Engineer: Which surface of the target, a Rap1a immunity protein domain-containing protein from Polynucleobacter, does this antibody Fv cover?

The target sequence is: MITKSPLLLLLPLLIGTFASFNAWADLSIADYENKSKTQSTNTYLLGLSSGLNTANKALVNNKQVPLYCFPPYLKLSISDYREIIATGINEIADNPIKPNVDDILLKKLRKLYPCGYN

The starting design is: VH: EVQLVQSGAEVKKPGASVKVSCKASGYTFTDYYIHWVRQAPGQGLEWIGYIVPAIGYTTYRRKFQGRVTMTADTSTSTVYMELSSLRSEDTAVYYCARDRRPKEPGYGLAYWGQGTLVTVSS VL: DVQVTQSPSSLSASVGDRVTITCRSSQSLLYTRGRQLLSWYLHKPGKAPQLLIYEASKRASGVPDRFSGSGSGTDFTLTISSLQPEDFATYYCQQSVYEPHTFGQGTKVEIK

Analyst: Numbering each chain sequentially, the heavy chain covers the target's Pro72–Tyr73 loop and its tail at Tyr117 and Asn118. The light chain lies across helices bearing acidic Asp80 and Glu83, hydrophobic Ile84 and Leu112, and basic Lys108 and Lys111. None of these binders has been made or assayed; structures and binding effects alike are predictions.

Engineer: What does light-chain p.Tyr98Gln do in CDR-L3?

Analyst: It is predicted to weaken binding, so the starting design stays. The tyrosine hydrogen-bonds to target Lys108 and rests against Lys111 and Leu112. Glutamine probably cannot replace that broad ring, but the variant's placement is too uncertain to describe its contacts.

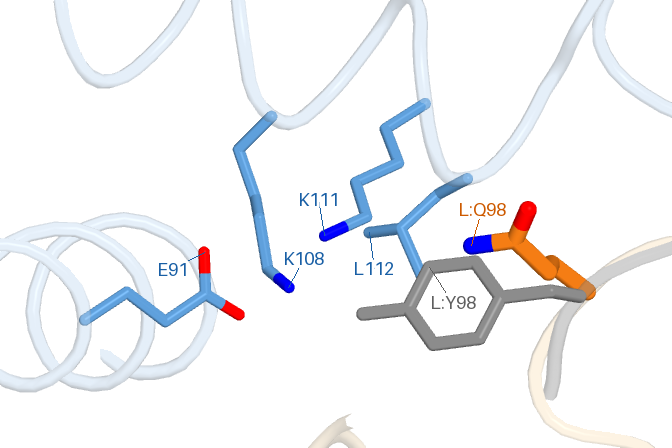
Light-chain p.Tyr98Gln is overlaid on the earlier pose, with the old side chain gray, the new one orange, and target Glu91, Lys108, Lys111 and Leu112 blue. Dashes in these pictures mark polar contacts in a single prediction; the text counts only contacts that most of the models share.

Engineer: And light-chain p.Thr32Leu, in CDR-L1?

Analyst: This swap is predicted to strengthen binding greatly, and it carries forward. Threonine touches target Asp80 and Ile84, while leucine also reaches Glu83 in this model. Its longer nonpolar side chain plausibly covers more of Ile84 and the carbon portions of the acidic residues.

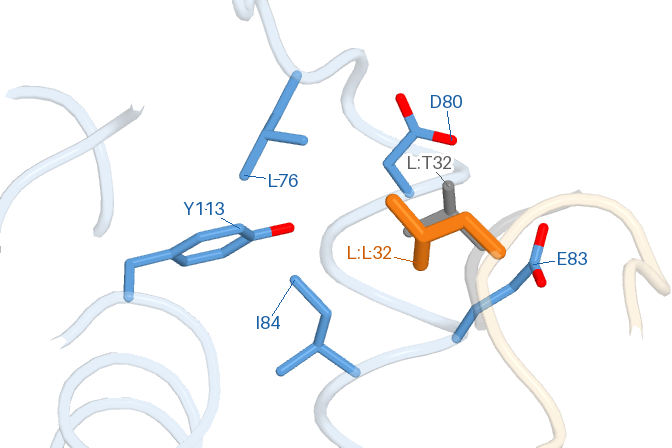
Light-chain p.Thr32Leu is shown with target Asp80, Glu83 and Ile84.

Engineer: How does heavy-chain p.Val52Phe fare in CDR-H2?

Analyst: Predicted binding strengthens, making this the best design so far. Both side chains meet target Pro72 and Tyr73, but an aromatic face may suit those rings better. Heavy-chain Tyr57 also gains contact with target Pro71, while heavy-chain Tyr33 loses its hydrogen bond to the backbone of target Pro72.

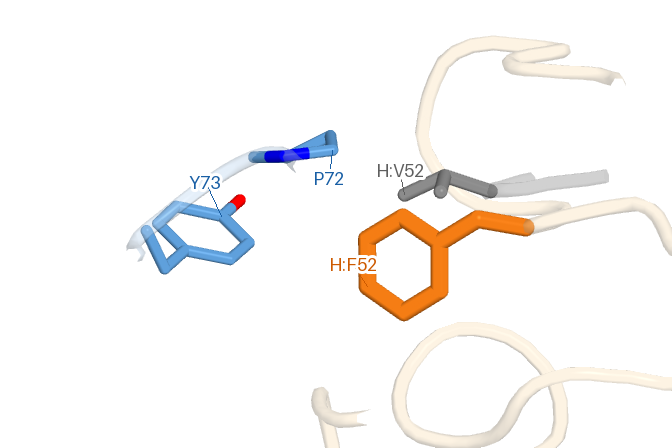
Heavy-chain p.Val52Phe appears beside target Pro72 and Tyr73.

Engineer: What about heavy-chain p.Ala54Glu together with light-chain p.Glu99Pro?

Analyst: The pair is predicted to strengthen binding, and both swaps are kept. In CDR-H2, alanine has no lasting contact, whereas glutamate touches target Tyr73 and hydrogen-bonds to it. In CDR-L3, proline retains the contact with target Pro114 and adds a backbone hydrogen bond to Asn118. Heavy-chain framework Tyr60 also gains backbone bonds with target Gly116 and Asn118 and settles against Tyr117. Proline may steady its loop, but neither swap can be credited alone.

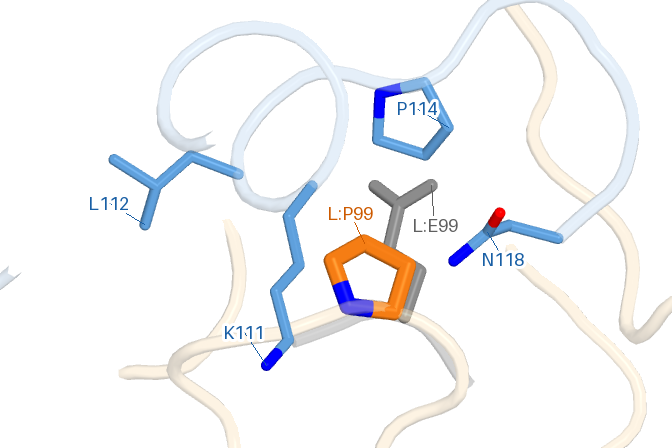
Light-chain p.Glu99Pro is shown with target Lys111, Leu112, Pro114 and Asn118.

Engineer: Suppose heavy-chain p.Tyr57Leu comes with light-chain p.Leu32Trp?

Analyst: Together they are predicted to weaken binding relative to the best design so far, and neither stays. In CDR-H2, leucine keeps tyrosine's contact with target Pro72 but loses Pro71, which heavy-chain Pro105 picks up. Tryptophan spreads beyond target Asp80 and Ile84 to Leu74, Leu76 and Glu83, and hydrogen-bonds to Tyr113. The cost could lie in its bulk or in the missing tyrosine ring.

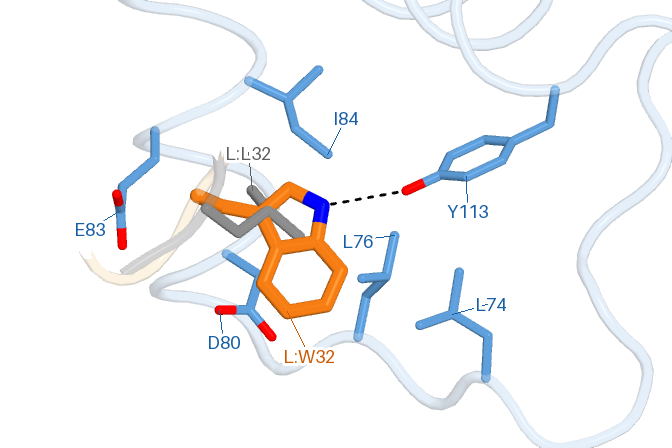
Light-chain p.Leu32Trp appears among target Leu74, Leu76, Asp80, Glu83, Ile84 and Tyr113.

Engineer: What follows from heavy-chain p.Tyr33Val in CDR-H1?

Analyst: Predicted binding is about the same, and tyrosine stays. By now it only grazes target Pro71 and Pro72, and valine makes no stable contact, so there may be little to lose. Heavy-chain Phe52 gains target Pro71, while heavy-chain Glu54 and Tyr60 give up some contact with the target's loop and tail, respectively.

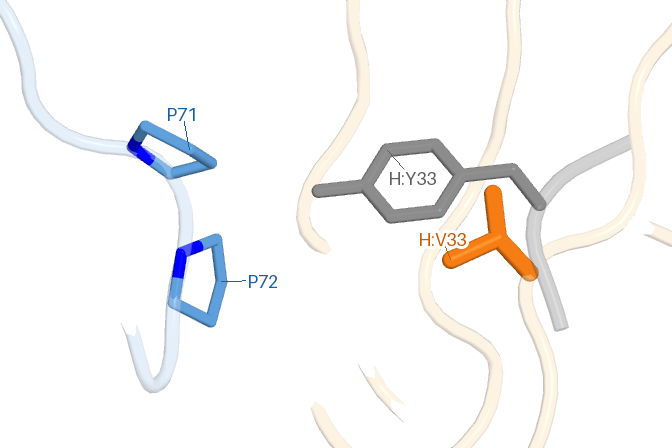
Heavy-chain p.Tyr33Val is shown near target Pro71 and Pro72.

Engineer: How about heavy-chain p.Tyr57Arg with light-chain p.Tyr31Arg?

Analyst: This variant is predicted to weaken binding and is set aside. The heavy-chain arginine leaves target Pro71 and Pro72 to touch Cys69 and hydrogen-bond to the Phe70 backbone. The light-chain arginine, in CDR-L1, preserves tyrosine's contact with target Leu112 and its hydrogen bond to Tyr113. Flexible, charged side chains may fit less well than rings, though either site could be responsible.

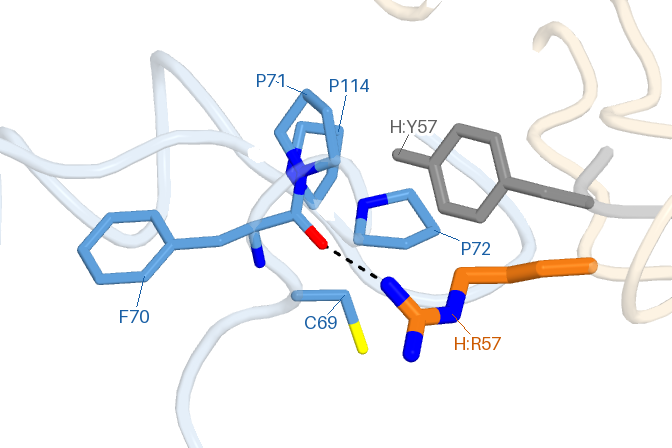
Heavy-chain p.Tyr57Arg appears with target Cys69, Phe70, Pro71 and Pro72.

Engineer: What happens with light-chain p.Leu32Asp?

Analyst: Binding is predicted to weaken sharply, so leucine remains. Where leucine lies against target Asp80 and Ile84, aspartate puts a negative charge close to Asp80 and Glu83. Neighbouring light-chain Arg33 also loses its salt bridge to target Asp80. Repulsion probably compounds the loss of nonpolar contact.

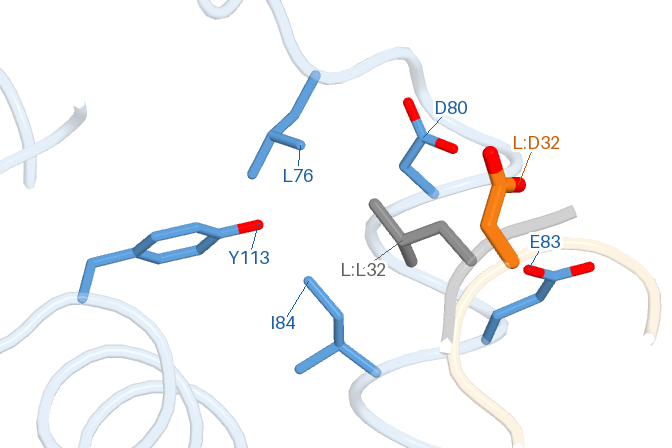
Light-chain p.Leu32Asp is shown beside target Asp80, Glu83 and Ile84.

Engineer: And light-chain p.Gln27Asp, in the same loop?

Analyst: It leaves predicted binding essentially unchanged and is not adopted. Glutamine hydrogen-bonds to target Glu91 and Lys111. Aspartate forms a salt bridge with Lys111 but sits near the like charge of Glu91, so attraction and repulsion may cancel.

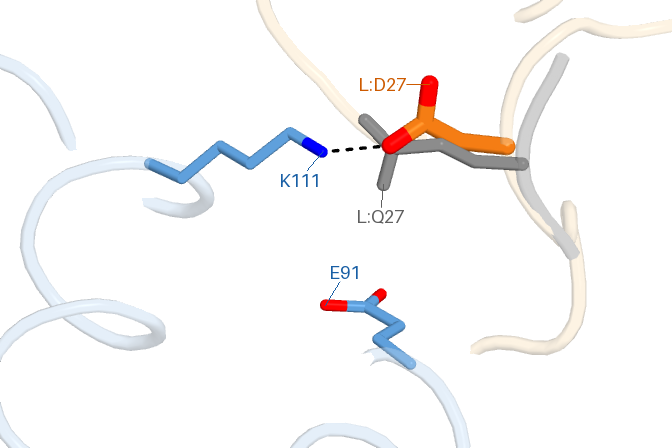
Light-chain p.Gln27Asp appears with target Glu91 and Lys111.

Engineer: What do heavy-chain p.Phe52Tyr and light-chain p.Val97Leu do together?

Analyst: They are predicted to weaken binding, and both are dropped. Tyrosine meets target Pro72 and Tyr73 as phenylalanine does, and in CDR-L3 leucine rests on target Leu112, which valine only brushes. Elsewhere, heavy-chain Tyr57 loses target Pro71, and heavy-chain Arg62 no longer lies against target Asn118. That suggests a small shift in fit, but the contacts at the swapped positions do not explain the result.

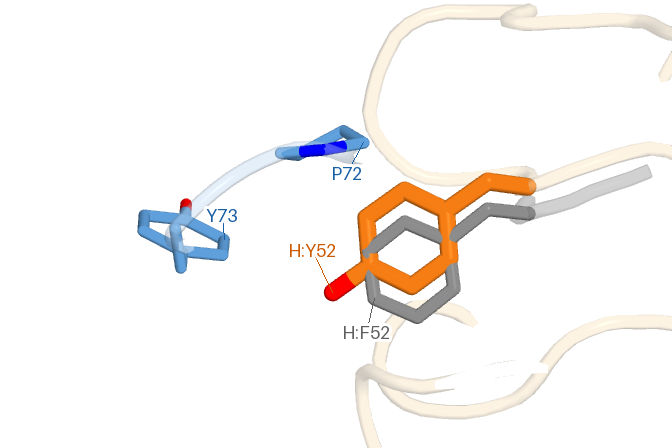
Heavy-chain p.Phe52Tyr is shown with target Pro72 and Tyr73.

Engineer: How does heavy-chain p.Tyr57Trp compare?

Analyst: Predicted binding holds level, so tyrosine is retained. Tryptophan keeps the contacts with target Pro71 and Pro72 and extends to Cys69. Either aromatic side chain seems sufficient to cover the prolines, with no evident return on the extra reach.

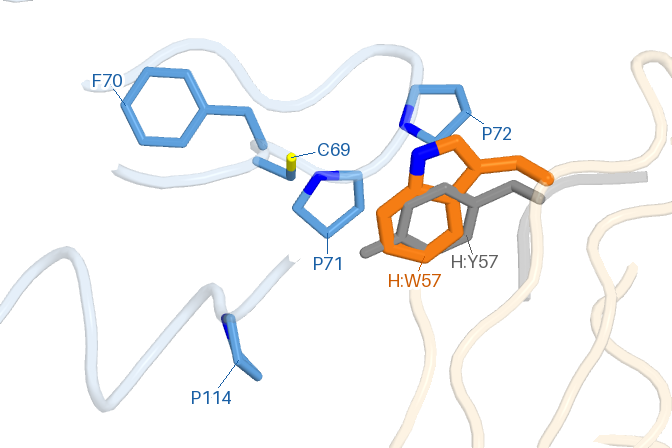
Heavy-chain p.Tyr57Trp appears beside target Cys69, Pro71 and Pro72.

Engineer: What about light-chain p.Gln27Tyr plus light-chain p.Tyr31Leu?

Analyst: That combination is predicted to weaken binding greatly and is discarded. The new tyrosine touches target Glu91 and Lys111 without glutamine's hydrogen bonds. Leucine still meets target Leu112 but has no hydroxyl to bond with Tyr113. Light-chain Pro100 also loses target Asn118. The missing polar contacts are a plausible cause, although each swap's share is unknown.

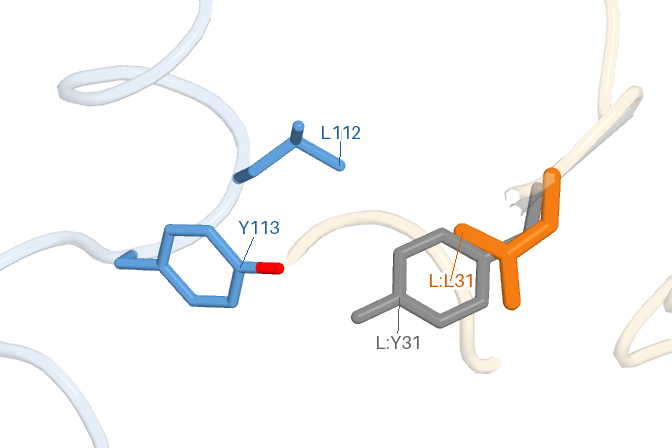
Light-chain p.Tyr31Leu is shown with target Leu112 and Tyr113.

Engineer: What is the effect of heavy-chain p.Thr59His in CDR-H2?

Analyst: Little change in binding is predicted, and threonine stays. Histidine lies against target Pro114 and Gly116, which threonine scarcely reaches. However, heavy-chain Tyr60 and Arg62 lose their backbone hydrogen bonds to target Asn118, and Arg62 its close fit there, perhaps offsetting the gain.

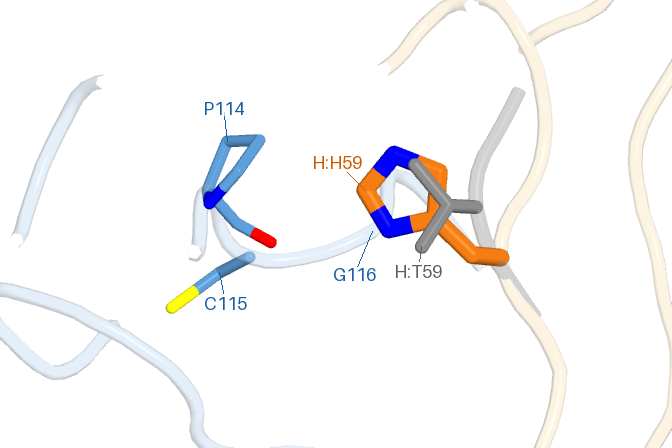
Heavy-chain p.Thr59His appears near target Pro114, Cys115 and Gly116.

Engineer: And heavy-chain p.Thr58His with light-chain p.Pro100His?

Analyst: Weaker binding is predicted, so the best design so far stands. The CDR-H2 threonine skims target Gly116 and the CDR-L3 proline rests on Asn118, whereas neither histidine holds a contact. Heavy-chain Tyr60 also loses its backbone bonds to target Gly116 and Asn118 and its contact with Tyr117. The pair appears to loosen the hold on the tail.

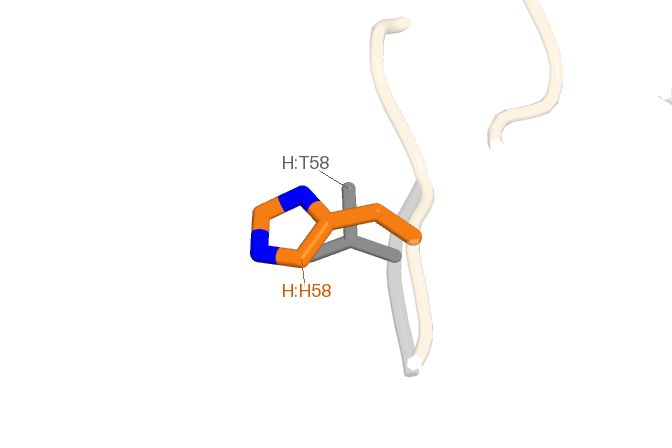
Heavy-chain p.Thr58His is shown with no target residue near enough to draw.

Engineer: What if heavy-chain p.Tyr57Leu is paired with heavy-chain p.Lys103Val?

Analyst: Predicted binding is roughly unchanged, and neither swap carries forward. Leucine again keeps target Pro72 and loses Pro71, while in CDR-H3 valine touches target Tyr73 as lysine does. Heavy-chain Tyr33 and Pro105 pick up target Pro71, and heavy-chain Val68 settles against target Tyr117, but heavy-chain Phe52 loses target Tyr73. Since leucine is tolerated here, light-chain Trp32 may explain the earlier pairing's loss, though no variant isolates it.

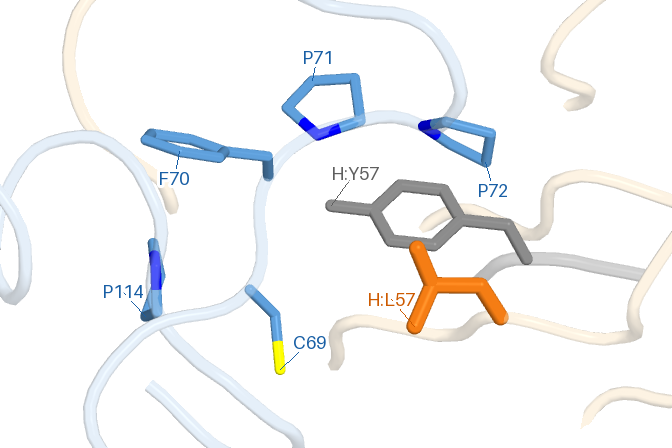
Heavy-chain p.Tyr57Leu appears with target Cys69, Pro71 and Pro72.

Engineer: How does light-chain p.Leu32Asn fare?

Analyst: It is predicted to weaken binding, so leucine is kept. Asparagine touches target Asp80 and hydrogen-bonds to it, but gives up leucine's contact with Ile84. The new bond apparently does not repay the lost hydrophobic contact.

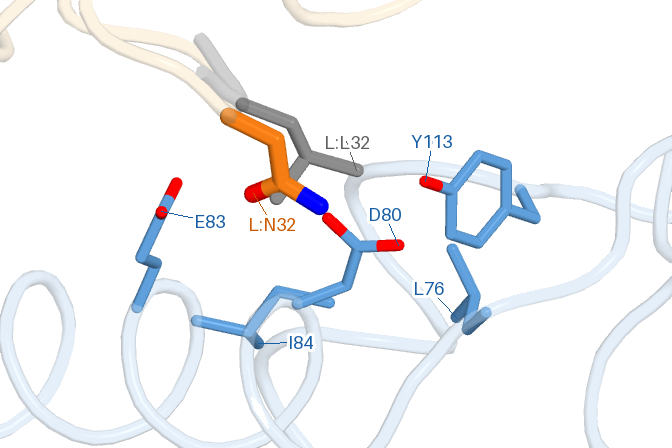
Light-chain p.Leu32Asn is shown beside target Asp80, Glu83 and Ile84.

Engineer: Which design comes out best overall?

Analyst: It combines heavy-chain p.Val52Phe and p.Ala54Glu with light-chain p.Thr32Leu and p.Glu99Pro. It is predicted to bind far more strongly than the start, and its interface is modelled with confidence.

Its sequence is: VH: EVQLVQSGAEVKKPGASVKVSCKASGYTFTDYYIHWVRQAPGQGLEWIGYIFPEIGYTTYRRKFQGRVTMTADTSTSTVYMELSSLRSEDTAVYYCARDRRPKEPGYGLAYWGQGTLVTVSS VL: DVQVTQSPSSLSASVGDRVTITCRSSQSLLYLRGRQLLSWYLHKPGKAPQLLIYEASKRASGVPDRFSGSGSGTDFTLTISSLQPEDFATYYCQQSVYPPHTFGQGTKVEIK

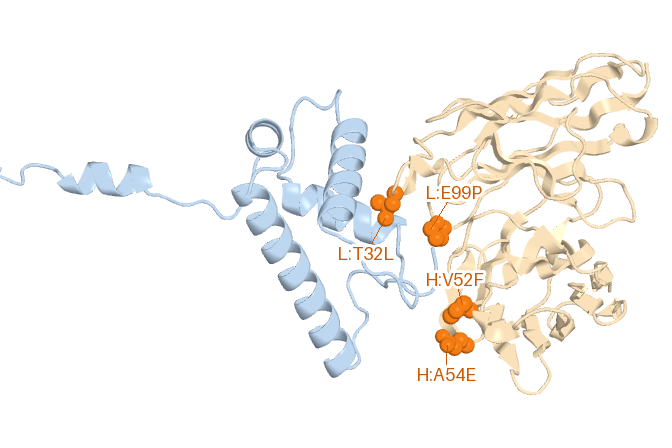
The whole final complex shows the target in pale blue and the binder in pale orange, with side chains that differ from the start as orange spheres.

Engineer: So what does this target want from a binder?

Analyst: Along the helices, the predictions favor a medium-sized hydrophobic residue at light-chain position 32, with leucine covering target Ile84 while light-chain Arg33 pairs with target Asp80. Small polar residues at position 32 do worse, and a negative charge much worse. They also favor light-chain Tyr98 against target Lys108, Lys111 and Leu112. Paired swaps suggest keeping light-chain Tyr31, which offers both a ring and a hydrogen bond, and a polar partner for target Lys111 at light-chain position 27.

On the target's Pro71–Tyr73 loop, the predictions favor phenylalanine at heavy-chain position 52. Tyrosine or tryptophan serves at heavy-chain position 57, where leucine is tolerated in one pairing. Heavy-chain Glu54, bonding to target Tyr73, and light-chain Pro99, beside the tail, are favored as a pair.

At the tail, the models favor preserving the heavy-chain framework's backbone bonds around Tyr60 and the contact from light-chain Pro100, and avoiding the paired histidines at heavy-chain position 58 and light-chain position 100. Across the site, a larger side chain that touches more of the target does not by itself mean stronger predicted binding.